Engineer: How does an antibody grip a surface that mixes greasy side chains, which favor burial, with charges, which need water or a partner? That is the problem on the bromodomain of human Bromodomain-containing protein 2.

Target: GKLSEQLKHCNGILKELLSKKHAAYAWPFYKPVDASALGLHDYHDIIKHPMDLSTVKRKMENRDYRDAQEFAADVRLMFSNCYKYNPPDHDVVAMARKLQDVFEFRYAKM

Starting antibody Fv: VH: QITLKESGPTLVKPTQTLTLTCTFSGFSLSTNLMVVSWIRQPPGKALEWLASINIYDDKSYNPSLKSRLTVTKDTSKNQVVLTMTNMDPVDTATYYCARVRLLGFAYWGQGTLVTVSS VL: DIQMTQSPSSLSTSVGDRVTITCRASQDISKELAWYQQKPGKAPKLLIYDASKLLSGVASRFSGSGSGTDFTFTISSLQPEDVATYFCQQALNFIITFGQGTKLEIK

This is the structural model for those sequences.
């Protein structure tokens, strides 16, 4: 039905965000932030709901998303966490903005 | 104050293994994305990328040289190390380490000339 | 490997002239292209990334454009300090290749 088609398009967007075409700026978002390994000792004090593309992928595969809006909320949460935790002039913020431009363009075209 | 500096031998004999160290400063690995690359330039010739490594220990290598290259890092020492086996006179070049910012190499070391000869 | 072909290989022109250098990728690289200036005995200096975005502190006479396979680098009014070799660089799929360079001289 209509929801199945919307989620198929969302999965296509997810595959693009994970593709080699965007890898140079997407790679920081591939896996959950490992705060300990990165020395980000305040990360979980500031970010209460971590999100990353591997978690989005797992939720899509497990059929956890009921519609496109739930999928988009998680992708946007991932970007919002980056903007909240990091100063606006950090490289990772620029990378997030670039990847979010890809996401928002594709999502709007659905 | 972001700096990178290459160190290692300046003269290597054919067949020997080259080991170069890039030491960097002026940033914390804990709060910054790190992609550090090795790039060489033979005298009067174009730049040739060799290898890259990121904070997660993901590595990439120039496919034509992959069998001869190993890149590693030591985050506690702010170092990235390149090993290149079976050196030949054609490998004579200035070797640079460089750090990626915004999809380009915005920070470069001064370079070190490595001469390969008998 | 994605090959980057620059033209011209060398260029001699006058102070104040407009300079145009082109770079062609052997396959579609979207906007994943950077431009560098390199003076003799020095490491390269990044000028432009994402095909057209000027790095902070780089003079406004430098610009870039293009997408896909065809890219252009322009100096709007050549200055004496712009004598250098210029080259492009792509980084699609973490594999990095550089153009062979364009040597720019003043008449």
């Amino acid at each position: 039905g209509k929801l199945s088609e919307q989620l198929k398009h969302c999965n296509g967007i997810l595959k693009e965000l994970l593709s080699k075409k965007h890898a140079a700026y997407a790679w920081p978002f591939y896996k959950p932030v490992d705060a300990s390994a990165l020395g980000l000792h305040d990360y979980h004090d500031i970010i209460k709901h971590p999100m990353d593309l591997s978690t989005v992928k797992r939720k899509m595969e497990n059929r956890d998303y009921r519609d496109a809006q739930e999928f988009a909320a998680d992708v946007r949460l991932m970007f919002s966490n980056c903007y909240k935790y990091n100063p606006p002039d950090h490289d990772v913020v620029a990378m997030a903005r670039k990847l979010q431009d890809v996401f928002e363009f594709r999502y709007a075209k659905m | 104050q972001i700096t990178l500096k290459e160190s290692g031998p300046t003269l290597v004999k054919p067949t020997q293994t080259l080991t170069l160290t890039c030491t960097f400063s002026g940033f914390s690995l804990s709060t910054n994305l790190m992609v550090v690359s090795w790039i060489r330039q033979p005298p009067g010739k174009a730049l040739e990328w060799l290898a890259s490594i990121n904070i997660y220990d993901d590595k990439s290598y120039n496919p034509s040289l992959k069998s001869r290259l190993t890149v590693t890092k030591d985050t506690s020492k702010n170092q990235v190390v390149l090993t290149m086996t079976n050196m030949d006179p054609v490998d004579t070049a200035t070797y640079y380490c460089a750090r990626v910012r915004l999809l380009g190499f915005a920070y470069w070391g001064q370079g070190t000339l490595v001469t390969v000869s008998s | 490997d994605i090959q980057m072909t620059q033209s011209p290989s060398s260029l001699s022109t006058s102070v104040g002239d407009r300079v145009t250098i082109t770079c062609r990728a052997s396959q579609d690289i979207s906007k994943e292209l950077a431009w560098y200036q390199q003076k003799p005995g020095k490491a390269p200096k990044l000028l432009i990334y994402d095909a057209s975005k000027l790095l902070s502190g780089v003079a406004s006479r430098f610009s870039g454009s293009g997408s896909g396979t065809d890219f252009t680098f322009t100096i709007s009014s050549l200055q004496p300090e712009d004598v250098a070799t210029y080259f492009c660089q792509q980084a699609l799929n973490f594999i990095i290749t550089f153009g062979q360079g364009t040597k720019l001289e003043i008449k």

Analyst: Every structure and outcome here is computed rather than measured. Numbering is sequential along each chain, and residues given without a heavy-chain or light-chain label are the target's.

Engineer: What comes of heavy-chain Leu33Ile with light-chain Asp50Trp?

Analyst: The leucine touches Trp27, Pro28 and Val92; the aspartate forms a salt bridge with Lys98. The result is a predicted loss. Isoleucine adds His90 and tryptophan lies against Ala94 and Lys98, but the aspartate's bridge disappears, as does one from heavy-chain Arg101 to Asp91. Losing both may be the cost.

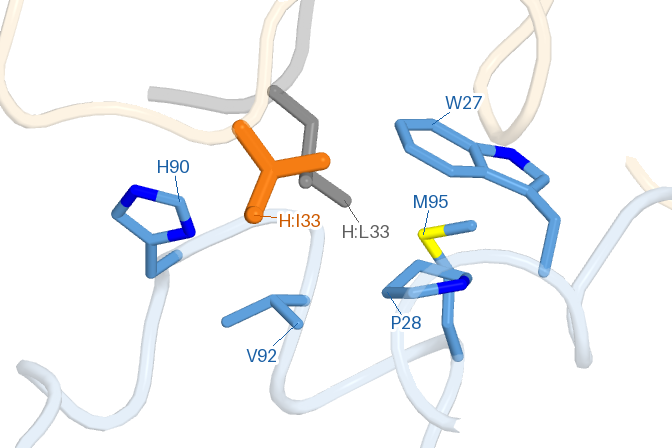
Heavy-chain Leu33Ile near Trp27, Pro28 and Val92, with the old side chain gray, the new orange and target residues blue. In every panel, a dashed line is a polar contact in that particular model; the text goes by what most predictions agree on, which may be fewer bonds.

Engineer: And heavy-chain Ile55Thr, Tyr56Phe and Arg101Lys?

Analyst: The first two positions contact Trp27 and Leu38, while the arginine pairs with Asp91. Predicted affinity is about unchanged. Threonine keeps only Leu38, phenylalanine adds Pro28 and lysine preserves the bridge, suggesting an even trade.

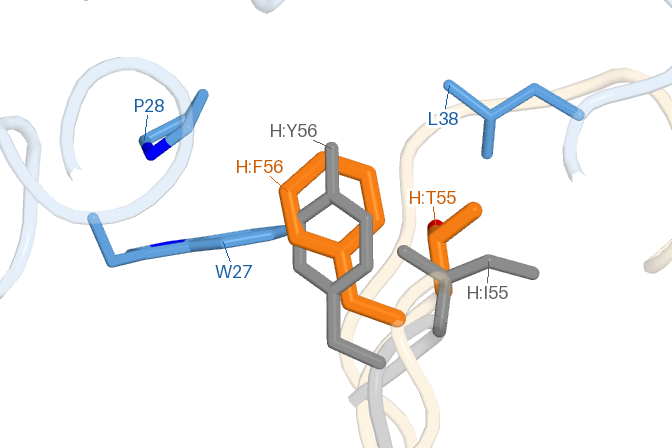
Heavy-chain Tyr56Phe and Ile55Thr beside Trp27, Pro28 and Leu38.

Engineer: What about heavy-chain Val100His and Arg101Met?

Analyst: The valine grazes Asp91, the arginine's partner. This variant roughly ties the parent sequence. Methionine touches Asp91 without a salt bridge, and new hydrogen bonds from heavy-chain Thr31 and Asn32 may compensate.

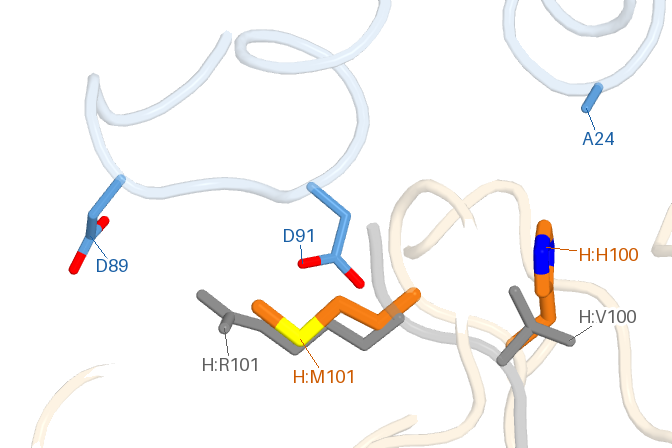
Heavy-chain Arg101Met and Val100His with Ala24 and Asp91.

Engineer: Heavy-chain Ile55Gly, Arg101Val and Leu102Lys?

Analyst: The isoleucine meets Trp27 and Leu38, the arginine bridges to Asp91, and the leucine skims Asp91 and Ala94. The set is predicted to impair binding. No reliable pose emerges, so contacts cannot explain why.

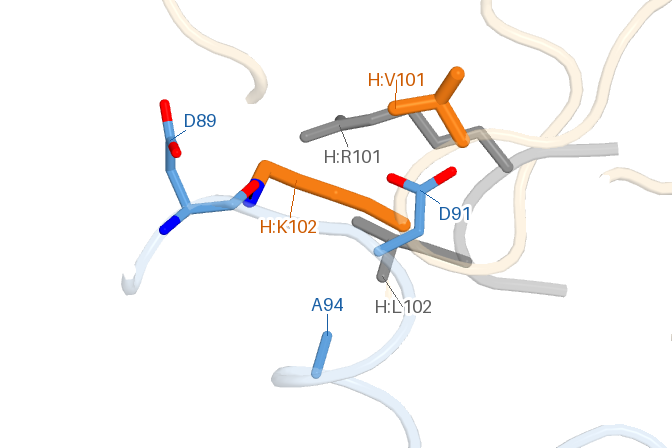
Heavy-chain Leu102Lys and Arg101Val with Asp91 and Ala94.

Engineer: How do heavy-chain Leu33Phe, Asn54Tyr and Val100Lys fare?

Analyst: The leucine and asparagine both touch Trp27, and the valine hardly reaches Asp91. Predicted binding stays about level. Both new rings meet Trp27 and phenylalanine adds Leu38, but heavy-chain Tyr56 leaves Trp27, perhaps cancelling any benefit.

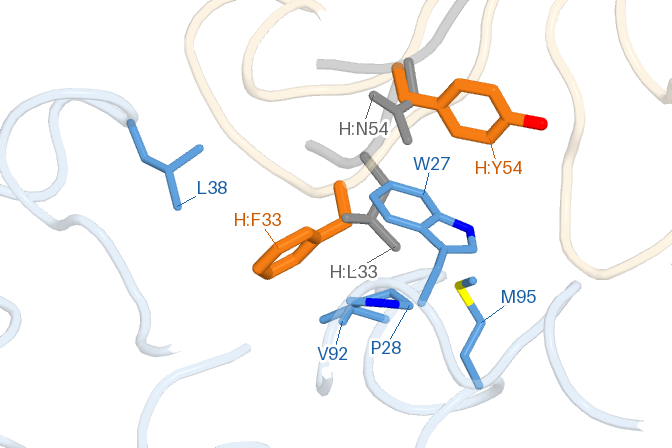
Heavy-chain Leu33Phe and Asn54Tyr near Trp27 and Leu38.

Engineer: And heavy-chain Asn54Val, Ile55Tyr and Leu103Met?

Analyst: The first two positions rest on Trp27, and the leucine on Ala24, Tyr25 and Lys98. Predicted affinity is far lower. Without a trustworthy pose, crowding around Trp27 is only a guess.

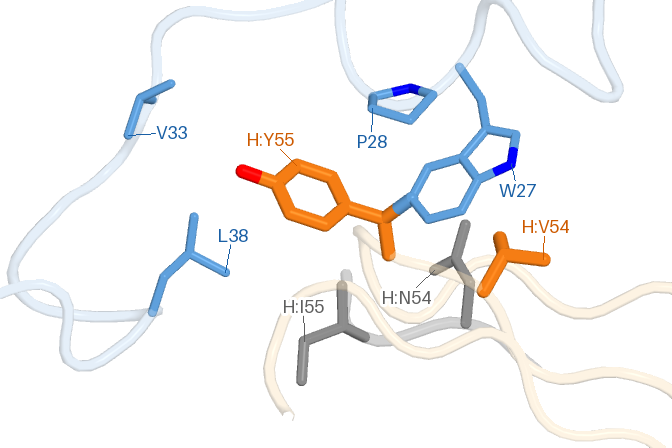
Heavy-chain Ile55Tyr and Asn54Val with Trp27 and Leu38.

Engineer: What of heavy-chain Asn54Trp with light-chain Phe94Trp?

Analyst: Both original residues contact Trp27, and the phenylalanine also meets Ala23. A large predicted loss follows, with no dependable pose. Two bulky indoles may not fit around the target's own.

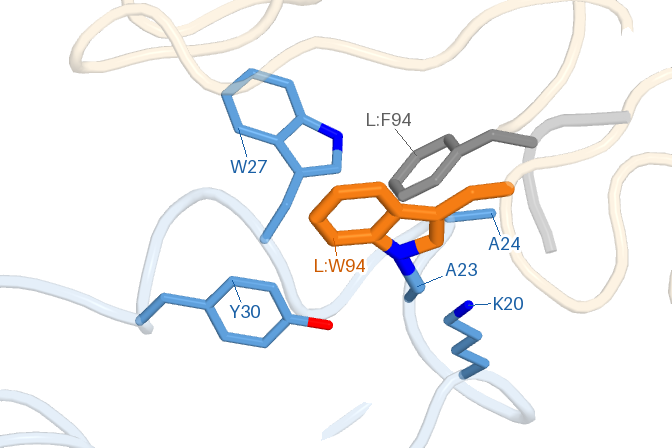
Light-chain Phe94Trp with Ala23 and Trp27.

Engineer: Heavy-chain Tyr56Phe and Arg101Lys with light-chain Phe94Leu?

Analyst: The tyrosine touches Trp27 and Leu38, the arginine Asp91, and the phenylalanine Ala23 and Trp27. This is a predicted gain and becomes the parent sequence. The heavy-chain replacements keep their partners, while leucine retains Ala23 and releases Trp27. Less bulk there may help, though no variant isolates that substitution.

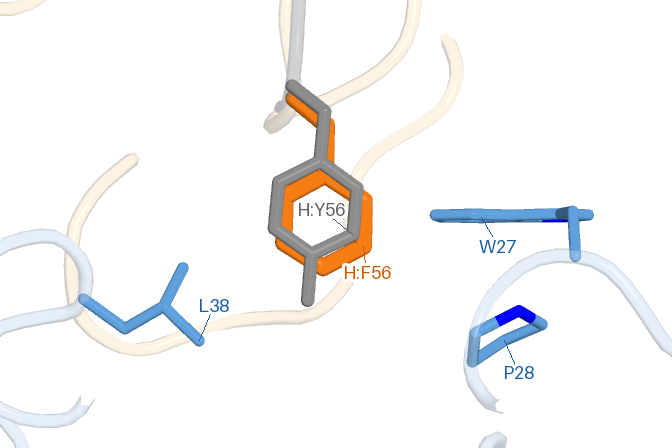
Heavy-chain Tyr56Phe beside Trp27, Pro28 and Leu38.

Engineer: What do heavy-chain Leu33Ile and Ile55Thr do?

Analyst: The leucine now contacts Trp27 and Val92, the isoleucine Trp27 and Leu38. The pair is predicted to stabilize the complex and is carried forward. The new isoleucine meets Trp27 and Pro28, and threonine only Trp27. Compact, branched side chains may fit better here, but each appears earlier without a gain, so context probably matters.

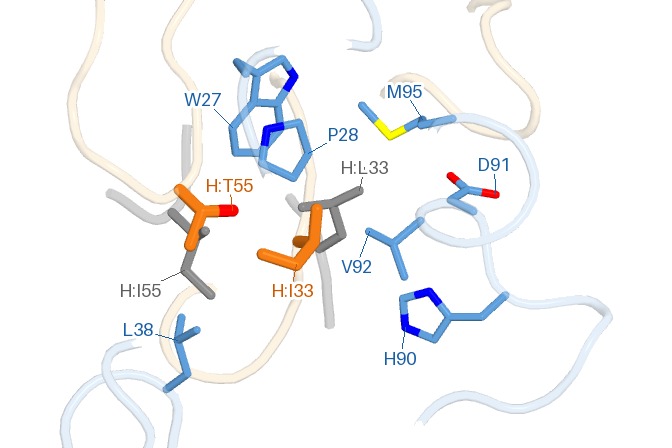
Heavy-chain Leu33Ile and Ile55Thr near Trp27, Pro28 and Leu38.

Engineer: And heavy-chain Thr55Ala with light-chain Asp50Trp and Leu94Met?

Analyst: The threonine touches Trp27, the aspartate pairs with Lys98, and the leucine covers Ala23 and Ala24. The variant is far inferior by the score and has no credible pose. Removing a charge partner of Lys98 may contribute.

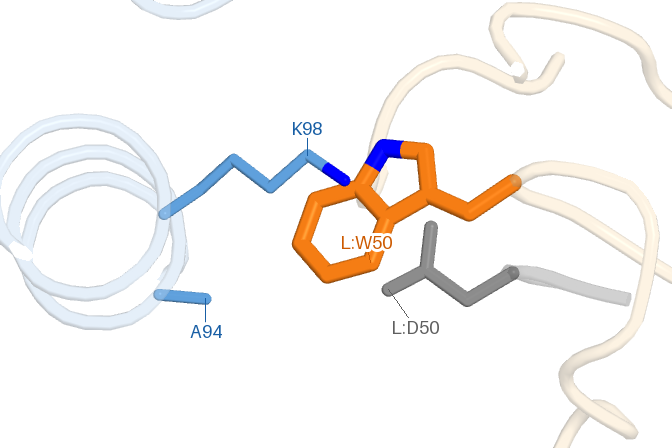
Light-chain Asp50Trp with Ala94 and Lys98.

Engineer: Light-chain Glu32Leu, Asn93Asp and Ile95Pro?

Analyst: The glutamate bridges to Lys98, the asparagine brushes Lys20 and Lys21, and the isoleucine makes no lasting contact. These substitutions are predicted to destabilize the complex greatly. Leucine reaches Tyr25 and aspartate pairs with Lys20, but the glutamate's bridge goes and light-chain Leu94 leaves both alanines. Proline, itself off the target, may distort that loop.

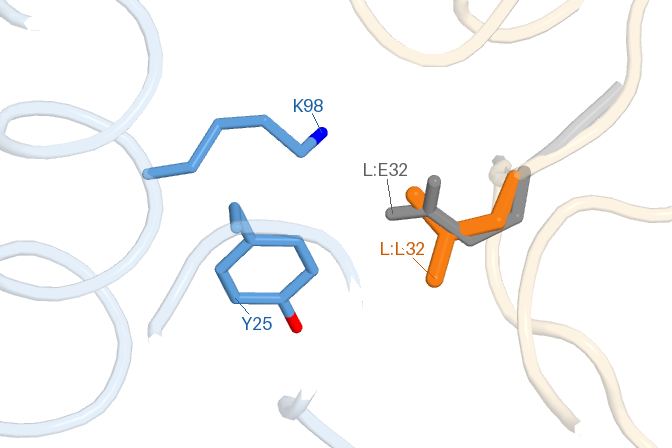
Light-chain Glu32Leu near Tyr25 and Lys98.

Engineer: How about heavy-chain Met34Leu, Thr55Ile and Lys101Arg?

Analyst: The methionine grazes Trp27, the threonine rests on it, and the lysine pairs with Asp91. Predicted affinity is lower. Isoleucine regains Leu38, but arginine turns to the Ala24 backbone, and heavy-chain Leu102 loses its backbone hydrogen bond to Asp91. Disengaging from Asp91 is a plausible cause.

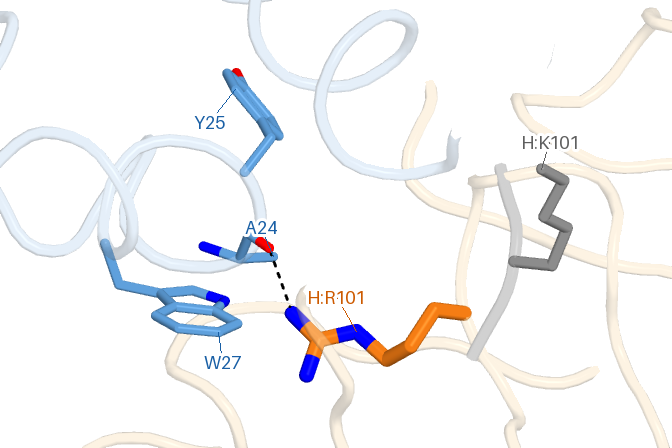
Heavy-chain Lys101Arg near Ala24 and Tyr25, with the old binder laid onto the new pose.

Engineer: Heavy-chain Leu103Glu with light-chain Ala91Gln and Asn93Tyr?

Analyst: The leucine lies against Tyr25 and Lys98; the alanine just reaches Ala24, and the asparagine Lys20 and Lys21. The combination is predicted to impair binding. Tyrosine settles against both lysines and glutamine skims Ala24, but glutamate holds no steady contact, suggesting that a hydrophobic anchor is lost.

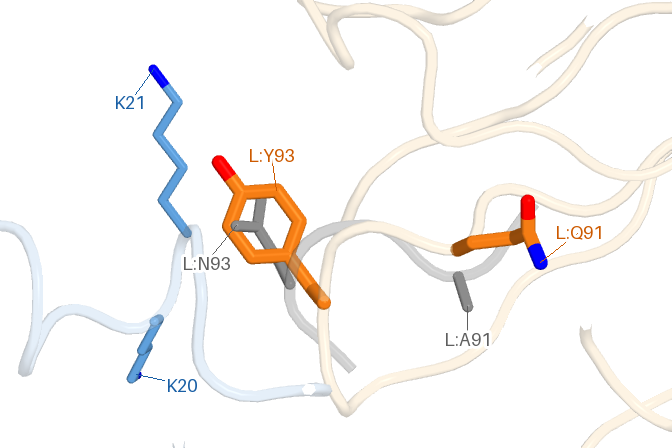
Light-chain Asn93Tyr and Ala91Gln with Lys20 and Lys21.

Engineer: And heavy-chain Phe56Tyr and Lys101Arg with light-chain Glu32Leu?

Analyst: The phenylalanine contacts Trp27, Pro28 and Leu38, the lysine Asp91, and the glutamate Lys98. Predicted binding hardly moves. Tyrosine trades Leu38 for Lys31, and arginine keeps the Asp91 bridge. Leucine's contact with Tyr25 may offset the glutamate's lost bridge.

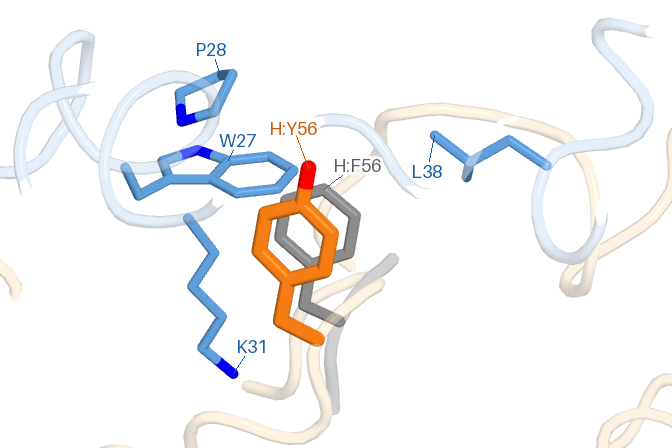
Heavy-chain Phe56Tyr beside Trp27, Pro28 and Lys31.

Engineer: What about heavy-chain Ile33Val and Phe56Tyr with light-chain Ala91Leu?

Analyst: Both heavy-chain residues touch Trp27 and Pro28, the phenylalanine also Leu38, and the alanine scarcely meets Ala24. The variant is superior by the score and is kept. Valine contacts Trp27, His90, Val92 and Met95, tyrosine keeps Trp27, and leucine rests on Ala24. Closer nonpolar packing may explain it, though no single substitution can take the credit.

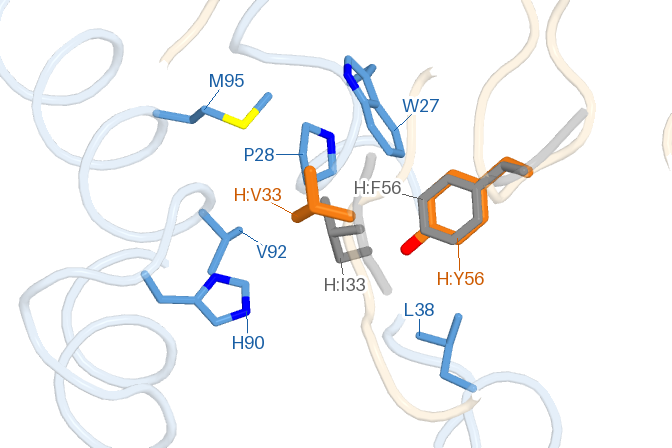
Heavy-chain Ile33Val and Phe56Tyr with Trp27, His90, Val92 and Met95.

Engineer: Which design is best overall?

Analyst: That last one, a large predicted gain over the start, with a moderately confident interface. It carries heavy-chain Leu33Val, Ile55Thr and Arg101Lys, plus light-chain Ala91Leu and Phe94Leu.

Final sequence: VH: QITLKESGPTLVKPTQTLTLTCTFSGFSLSTNVMVVSWIRQPPGKALEWLASINTYDDKSYNPSLKSRLTVTKDTSKNQVVLTMTNMDPVDTATYYCARVKLLGFAYWGQGTLVTVSS VL: DIQMTQSPSSLSTSVGDRVTITCRASQDISKELAWYQQKPGKAPKLLIYDASKLLSGVASRFSGSGSGTDFTFTISSLQPEDVATYFCQQLLNLIITFGQGTKLEIK

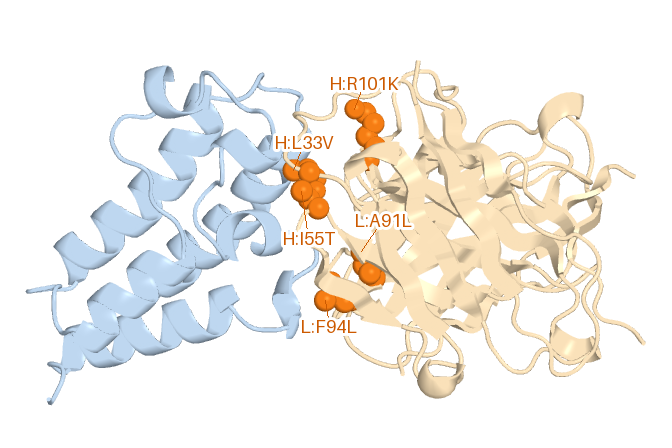
The whole final complex, with the target pale blue, the binder pale orange and side chains that differ from the start as orange spheres.

Engineer: So what does this target want from a binder?

Analyst: The predictions favor surrounding Trp27 with compact side chains at heavy-chain 33, 35, 54 and 55 and an aromatic ring at heavy-chain 56. They favor leucines at heavy-chain 103 and light-chain 91 and 94, covering Ala23 through Tyr25. For the charges, they favor lysine at heavy-chain 101 and the heavy-chain 102 backbone facing Asp91, with acids at light-chain 32 and 50 facing Lys98, although a single salt bridge can sometimes be traded away.

Because the substitutions come in groups, the warnings are tentative: avoid tryptophan at light-chain 50, paired tryptophans beside Trp27, glutamate at heavy-chain 103 and proline at light-chain 95.